Client: The target is MmeI, a type IIL restriction-modification enzyme from Acinetobacter, possibly just one domain: MFFQHTSALTKSELEELSNLAFEILSIRENDSSKSLADLYSKATMPNDLRNAHIKLDKYVDSIYQKKSQKQINSDECRLSILSFLYNKMSIEG

The starting nanobody, numbered sequentially: QVQLQESGGGLVQAGGSLRLSCAASGNSRYINALGWYRQAPGKEREFVAAISRKGNTLYADSVKGRFTISRDNAKNTVYLQMNSLKPEDTAVYYCASPSRDYWGQGTQVTVSS

Co-folded model of the target and the binder:
């Protein structure tokens, strides 16, 4: 039941989200000695991982601003972004 | 702290092939995923392909099946094999991180009809 969620985003937006997610995933795989819990702990999160997340968050914010100006339903937009990122960034234990 | 140098561009006829190289140097801690981006005159930069340190790949739809990205971690070098080239592939090709924090100087690819 995710057809509407992906249709709320343009191809360009999906491509940029894909790029930003790919960088985060690539950084997470670089340090095999750290668990996901360590990587996302406030005390031990690497700076490059934090910066990659900030870039993604800023881009997501820009999508919300753009869609709000076009009066696209904000819940539909949020679900489309979350659904897409979930598929790209599934957690591995 | 990371330097990227592209090579392998040139003039090729439509249907031909080229192989681009991107040599990365500097602090290896900052060398993660690398990708290829291209810009034709008067157009915005366009994503082409990216590869992670472990070899996971991402491709733009426009190049799937024609281009192959690969990586030699011992040489810190990323390659783009471009087959079945079309005039619309004409652009300056840049090596960059996926977030575009680091860019190379670019290499010109020109595909003649």
């Amino acid at each position: 039941m995710f057809f509407q969620h992906t249709s709320a985003l343009t191809k360009s937006e999906l491509e940029e989200l894909s790029n930003l997610a790919f960088e985060i995933l690539s950084i997470r795989e670089n340090d095999s000695s750290k668990s996901l819990a360590d990587l996302y702990s406030k005390a031990t999160m690497p700076n490059d991982l934090r910066n990659a997340h900030i870039k993604l968050d800023k881009y997501v914010d820009s999508i919300y601003q753009k869609k709000s100006q076009k009066q696209i339903n904000s819940d539909e937009c949020r679900l489309s972004i979350l659904s897409f990122l979930y598929n790209k960034m599934s957690i591995e234990g | 702290q990371v330097q990227l140098q592209e090579s392998g561009g040139g003039l090729v006829q439509a249907g031909g092939s080229l192989r681009l190289s991107c040599a990365a140097s500097g602090n290896s801690r900052y060398i993660n995923a690398l990708g290829w981006y291209r810009q034709a005159p008067g157009k915005e930069r366009e994503f082409v392909a990216a590869i992670s340190r472990k070899g996971n790949t991402l491709y733009a739809d426009s190049v799937k099946g024609r281009f192959t990205i690969s990586r030699d971690n011992a040489k810190n070098t990323v390659y783009l094999q471009m087959n079945s080239l079309k005039p619309e592939d004409t652009a300056v090709y840049y090596c960059a991180s996926p977030s575009r924090d680091y860019w190379g100087q670019g290499t010109q690819v020109t595909v003649s009809s």

Consultant: Every structure and binding effect here is computed rather than measured.

Client: Suppose A33Y+T57S were present. Would the nanobody become a poorer binder?

Consultant: No, it is predicted to be about as good, so the starting design remains the baseline. In CDR1, Ala33 rests on target Phe22. Tyr33 also reaches target Glu23 and Ser26 and hydrogen-bonds to Asn19, but losses elsewhere, including binder Ser99's hydrogen bond to target Lys55, may offset that. CDR2 position 57 only grazes Phe22 either way.

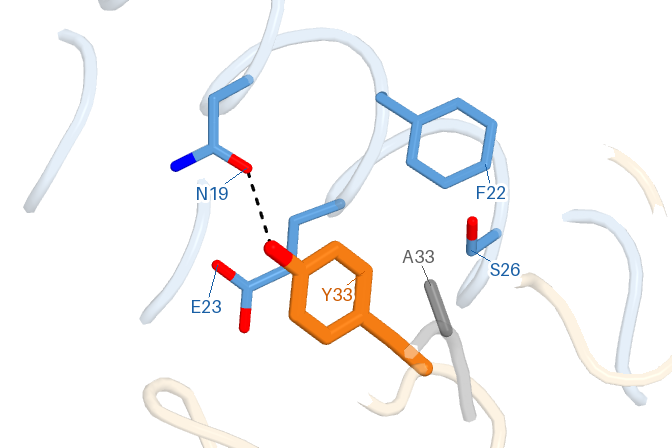
A33Y beside target Asn19, Phe22, Glu23 and Ser26, with old side chains gray, new ones orange and target residues blue. Throughout, dashed lines are the polar contacts of just the one model drawn; the text follows the consensus of the predictions, so the two can differ.

Client: Is the S52N+K54N variant predicted to bind more strongly?

Consultant: No, far more weakly. In CDR2, Ser52 sits against target Phe22, and both it and the Lys54 backbone hydrogen-bond to target Glu29. The variant finds no reliable pose, and either swap could be responsible.

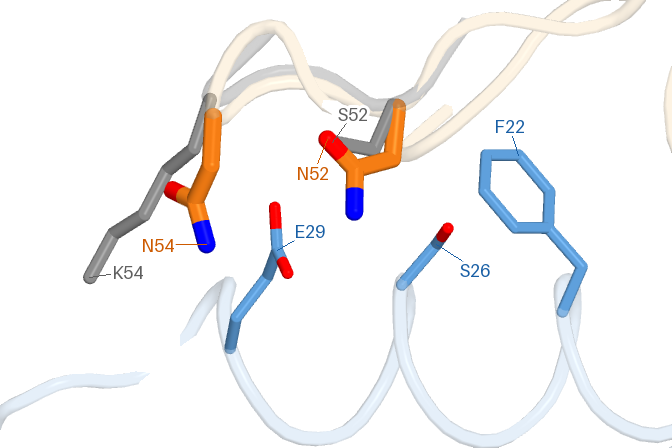
S52N+K54N laid onto the baseline pose, near target Phe22, Ser26 and Glu29.

Client: Quick check on A33I+I51E: gain, loss, or wash?

Consultant: A large predicted loss, with no trustworthy pose. Branched isoleucine may fit poorly where Ala33 meets target Phe22. Alternatively, since CDR2's Ile51 hardly meets the target and usually faces a nanobody's core, a charge there may disturb the fold.

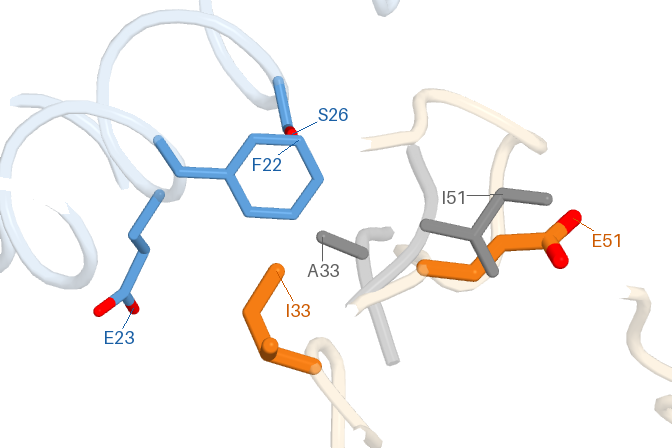
A33I+I51E with target Phe22, Glu23 and Ser26.

Client: Would S52D alone make it a poorer binder?

Consultant: Yes, much poorer in the prediction, and its placement becomes uncertain. The swap replaces a hydroxyl bonded to target Glu29 with a larger, negative group, so repulsion and crowding are both plausible.

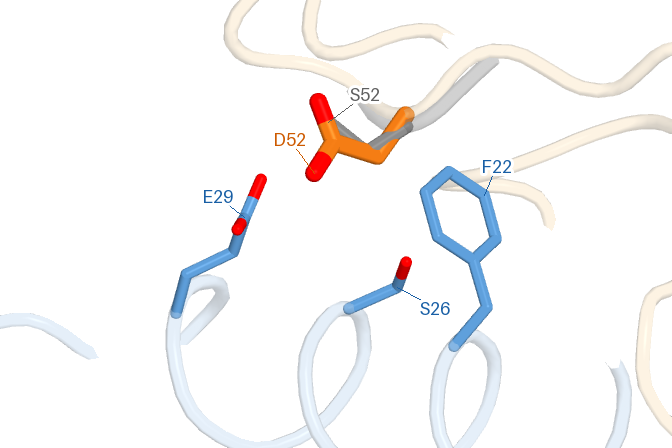
S52D laid onto the baseline pose, near target Phe22, Ser26 and Glu29.

Client: Is S52E+S99L expected to bind more strongly?

Consultant: No, far more weakly, with no dependable pose. Another acid lands near target Glu29, while in CDR3, leucine cannot make Ser99's side-chain hydrogen bonds to target Glu23 and Lys55.

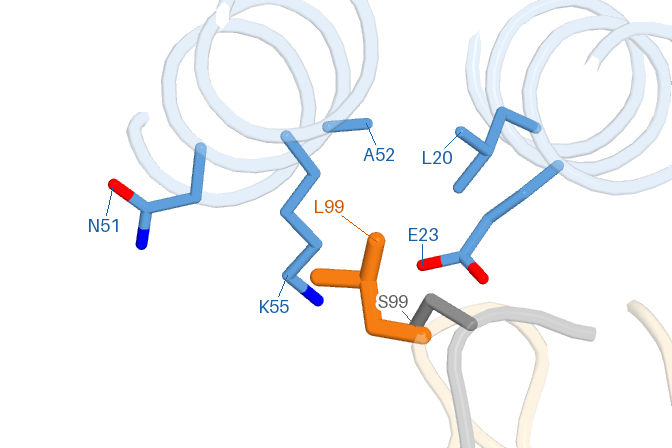
S99L laid onto the baseline pose, near target Leu20, Glu23 and Lys55.

Client: S99N+R100N: gain, loss, or wash?

Consultant: A predicted loss. Binder Asn99 only brushes target Glu23 and Lys55, where serine made hydrogen bonds, and neutral Asn100 gives up Arg100's salt bridge to target Glu16. Staying polar is apparently not enough for this pair.

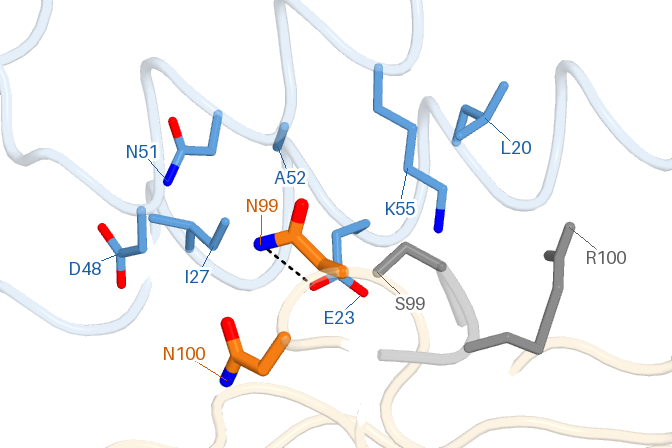
S99N+R100N with target residues including Leu20, Glu23 and Lys55.

Client: Suppose we had S52F+K54V. A poorer binder?

Consultant: Yes, a far poorer one by prediction, without a credible pose. Phenylalanine may be too large for Ser52's place against target Phe22, and it lacks the hydroxyl for target Glu29. Shortening Lys54, which lies along Glu29, could contribute too.

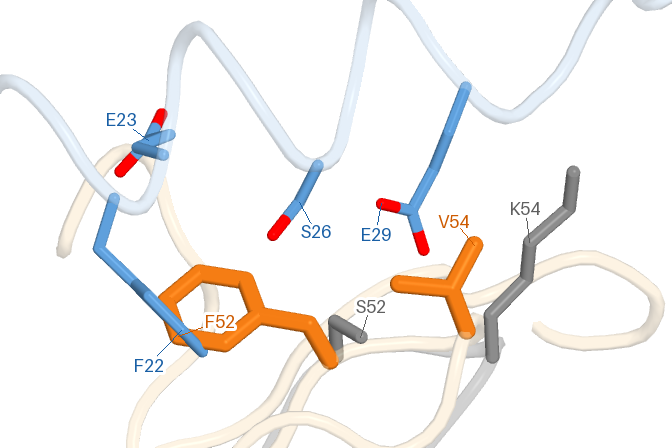
S52F+K54V laid onto the baseline pose, near target Phe22, Glu23, Ser26 and Glu29.

Client: Is K54Y+R100G predicted to bind more strongly?

Consultant: No, more weakly, and in a different pose. Binder position 54 leaves target Glu29, with the tyrosine lying against Glu23 and hydrogen-bonding to Lys55. Binder Gly100 cannot bridge to target Glu16. Removing two positive charges probably suits this acidic surface poorly.

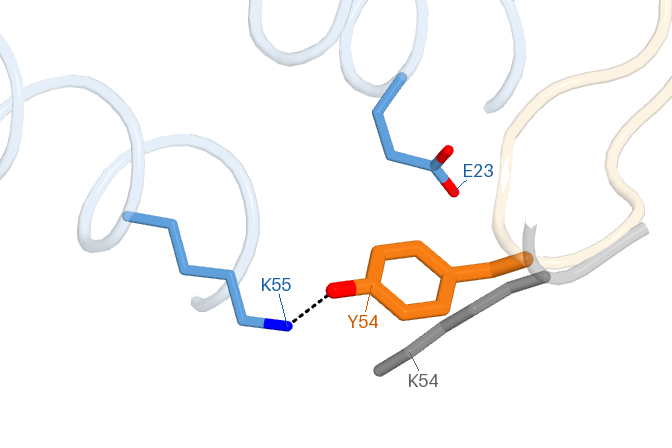
K54Y near target Glu23 and Lys55, with the old binder laid onto the new pose.

Client: Your read on N56W+R100N: gain, loss, or wash?

Consultant: A large predicted loss, with no settled pose. CDR2's Asn56 only skims target Phe22 and Glu29, and tryptophan may not fit there. The swap at 100 also removes the partner for target Glu16, so the blame is unclear.

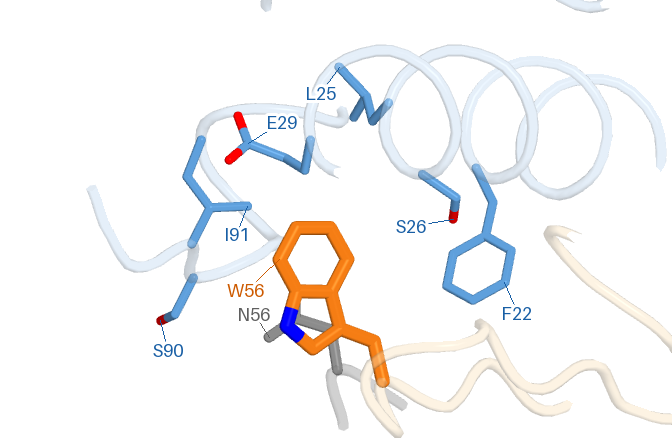
N56W with target residues including Phe22, Leu25, Ser26 and Glu29.

Client: Would N56R+L58K make it a poorer binder?

Consultant: No, a better one in the prediction, and this becomes the baseline. Binder Arg56 turns glancing contact into packing against target Phe22 and a salt bridge to Glu29. Binder Lys58 keeps leucine's contacts with target Ser18 and Phe22 and adds hydrogen bonds to Ser18 and Asn19. Both offer a hydrocarbon stem for the ring and a charged tip for its polar surroundings, though their contributions cannot be separated.

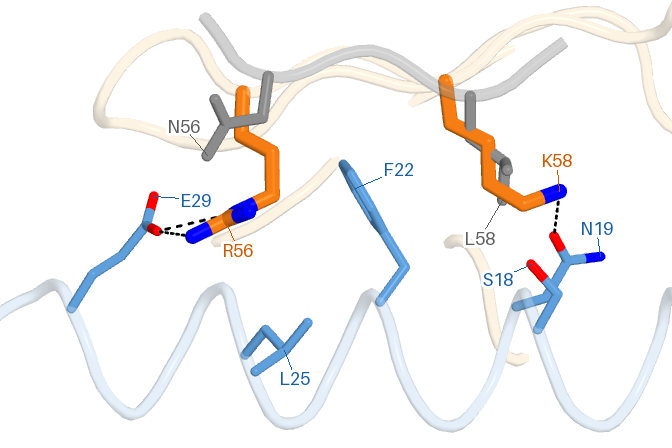
N56R+L58K with target Ser18, Asn19, Phe22, Leu25 and Glu29.

Client: Is R29N+K54Y expected to bind more strongly than that?

Consultant: No, far more weakly. CDR1 position 29 has no lasting contact either way, and binder Tyr54 lies on target Glu29 and Asn30 as lysine does. Binder Asn32 does lose target Ser26 and Ile27, and Ala33 loses Phe22, but the contacts hardly explain so large a drop. Lost positive charge may matter.

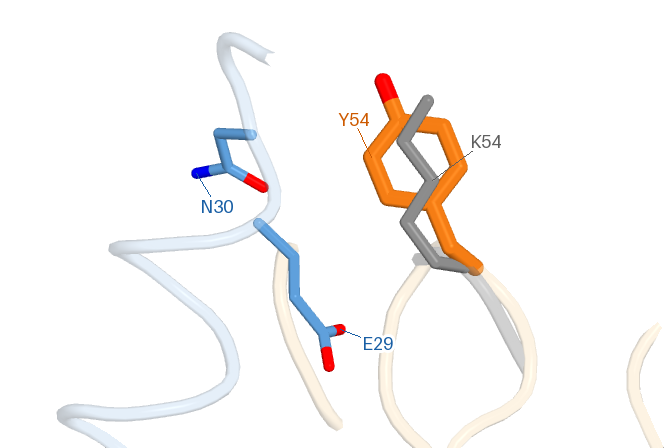
K54Y with target Glu29 and Asn30.

Client: N32Y: gain, loss, or wash?

Consultant: A predicted gain, and it joins the baseline. CDR1's Asn32 touches target Ser26 and Ile27 and hydrogen-bonds to Asn30. Tyr32 packs against all three and reaches target Asp48 with a hydrogen bond, while binder Arg53 now bonds to Asn30. This lone swap suggests the site suits a broad ring with a polar tip.

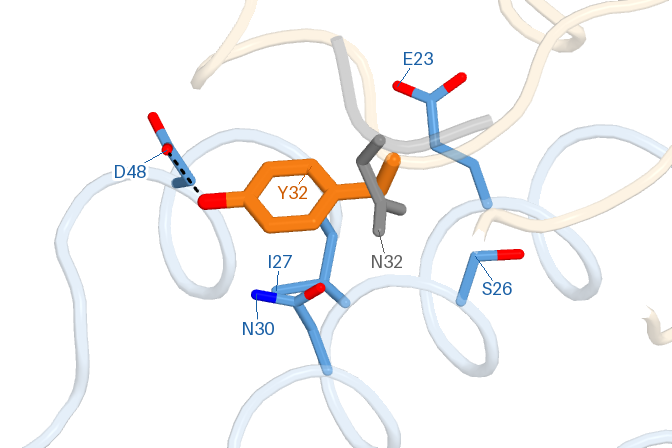
N32Y with target Glu23, Ser26, Ile27, Asn30 and Asp48.

Client: Suppose we add Y30F+K58V. A poorer binder?

Consultant: Yes, predicted to be poorer. CDR1 position 30 just grazes target Asp48 with either ring. Binder Val58 keeps only target Phe22, dropping lysine's hydrogen bonds to Ser18 and Asn19 and the salt bridge it makes to Glu15 in this baseline. That makes K58V the likelier cause.

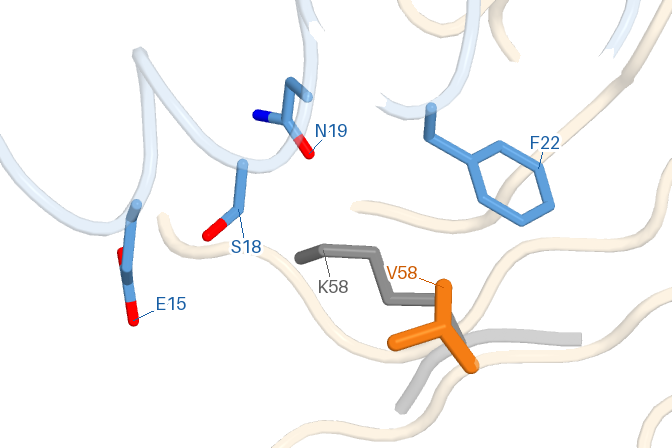
K58V with target Glu15, Ser18, Asn19 and Phe22.

Client: Is A33S+P98G predicted to bind more strongly?

Consultant: Yes, and both swaps enter the baseline. Binder Ser33 keeps alanine's contact with target Phe22 and adds a hydrogen bond to Glu23. In CDR3, Gly98 gives up proline's packing on Phe22, but its flexibility may enable the new bond from Ser99's backbone to target Lys55. The pair comes out ahead despite losing some contacts, including binder Lys58's bridge to target Glu15.

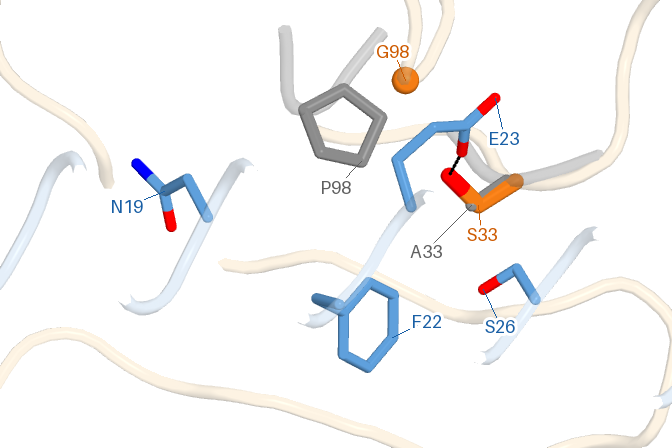
A33S+P98G with target Asn19, Phe22, Glu23 and Ser26.

Client: I51L+S52L: gain, loss, or wash?

Consultant: A large predicted loss. Binder Leu51 makes no steady contact, where isoleucine made little. Binder Leu52 touches target Phe22, Leu25, Ser26 and Glu29, but serine's hydrogen bond is gone. The pose shifts, and binder Tyr32 comes off target Ser26, Ile27 and Asn30. Extra bulk at 52 probably displaces the nanobody.

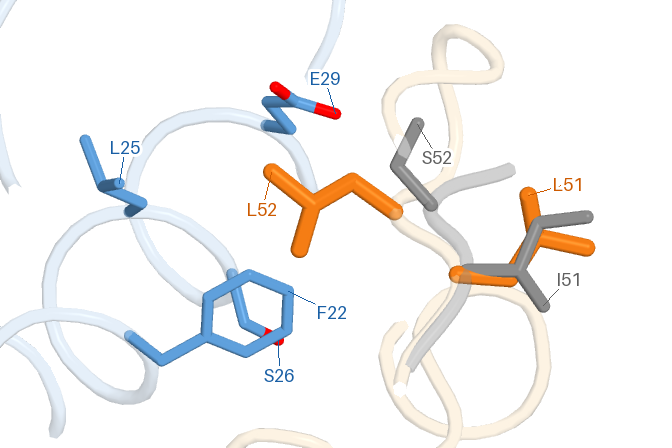
I51L+S52L near target Phe22, Leu25, Ser26 and Glu29, with the old binder laid onto the new pose.

Client: Would G98R make it a poorer binder?

Consultant: No, it is predicted to be about as good, so the baseline stands. Where glycine only brushes target Glu23, Arg98 packs against it, bonds to Lys55 through its backbone and forms a salt bridge with Glu16. However, binder Arg100 loses its own bridge to Glu16, and Ser52 comes off target Phe22, so this looks like a trade.

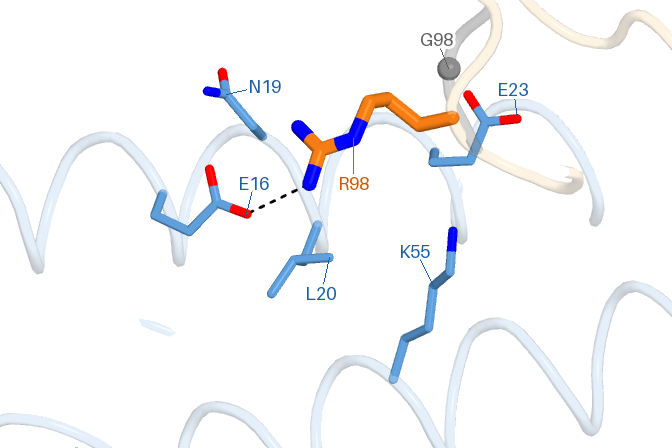
G98R with target Glu16, Asn19, Leu20, Glu23 and Lys55.

Client: Which design is best overall?

Consultant: The one carrying N32Y+A33S+N56R+L58K+P98G. It has a confidently modelled interface and is predicted to bind far better than the start: QVQLQESGGGLVQAGGSLRLSCAASGNSRYIYSLGWYRQAPGKEREFVAAISRKGRTKYADSVKGRFTISRDNAKNTVYLQMNSLKPEDTAVYYCASGSRDYWGQGTQVTVSS

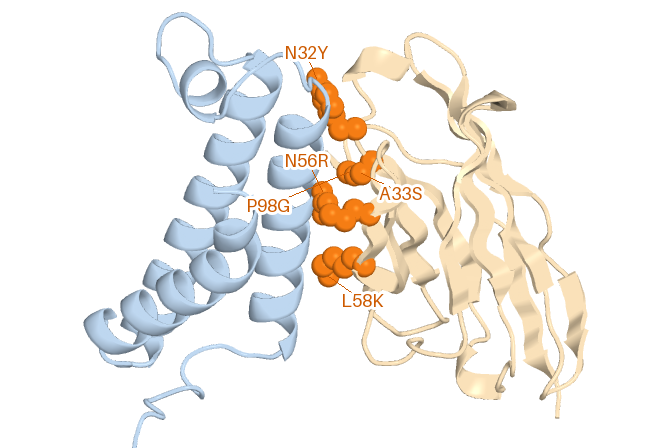
The final complex, with the target pale blue, the binder pale orange and the changed side chains as orange spheres.

Client: What does this target want from a binder?

Consultant: The predictions favor surrounding target Phe22 with small residues at binder positions 33, 50 and 52 and long, positive ones at 56 and 58. Arg56 also pairs with target Glu29, and Lys58 bonds to Ser18 and Asn19. At binder position 32, they favor a tyrosine reaching across target Ile27 to Asp48.

They also favor keeping binder Phe47 against target Glu15 and Asn19, and Lys54 along Glu29. In CDR3, Arg100 pairs with target Glu16, while Ser99 and Asp101 hold Lys55; position 98 accepts glycine or arginine.

Above all, they argue against replacing binder Ser52: every variant that does so fares far worse, although only aspartate is tested alone. Avoid adding acids near target Glu29, and be wary of removing positive charges, which here always accompanies a predicted loss, though never as a lone swap.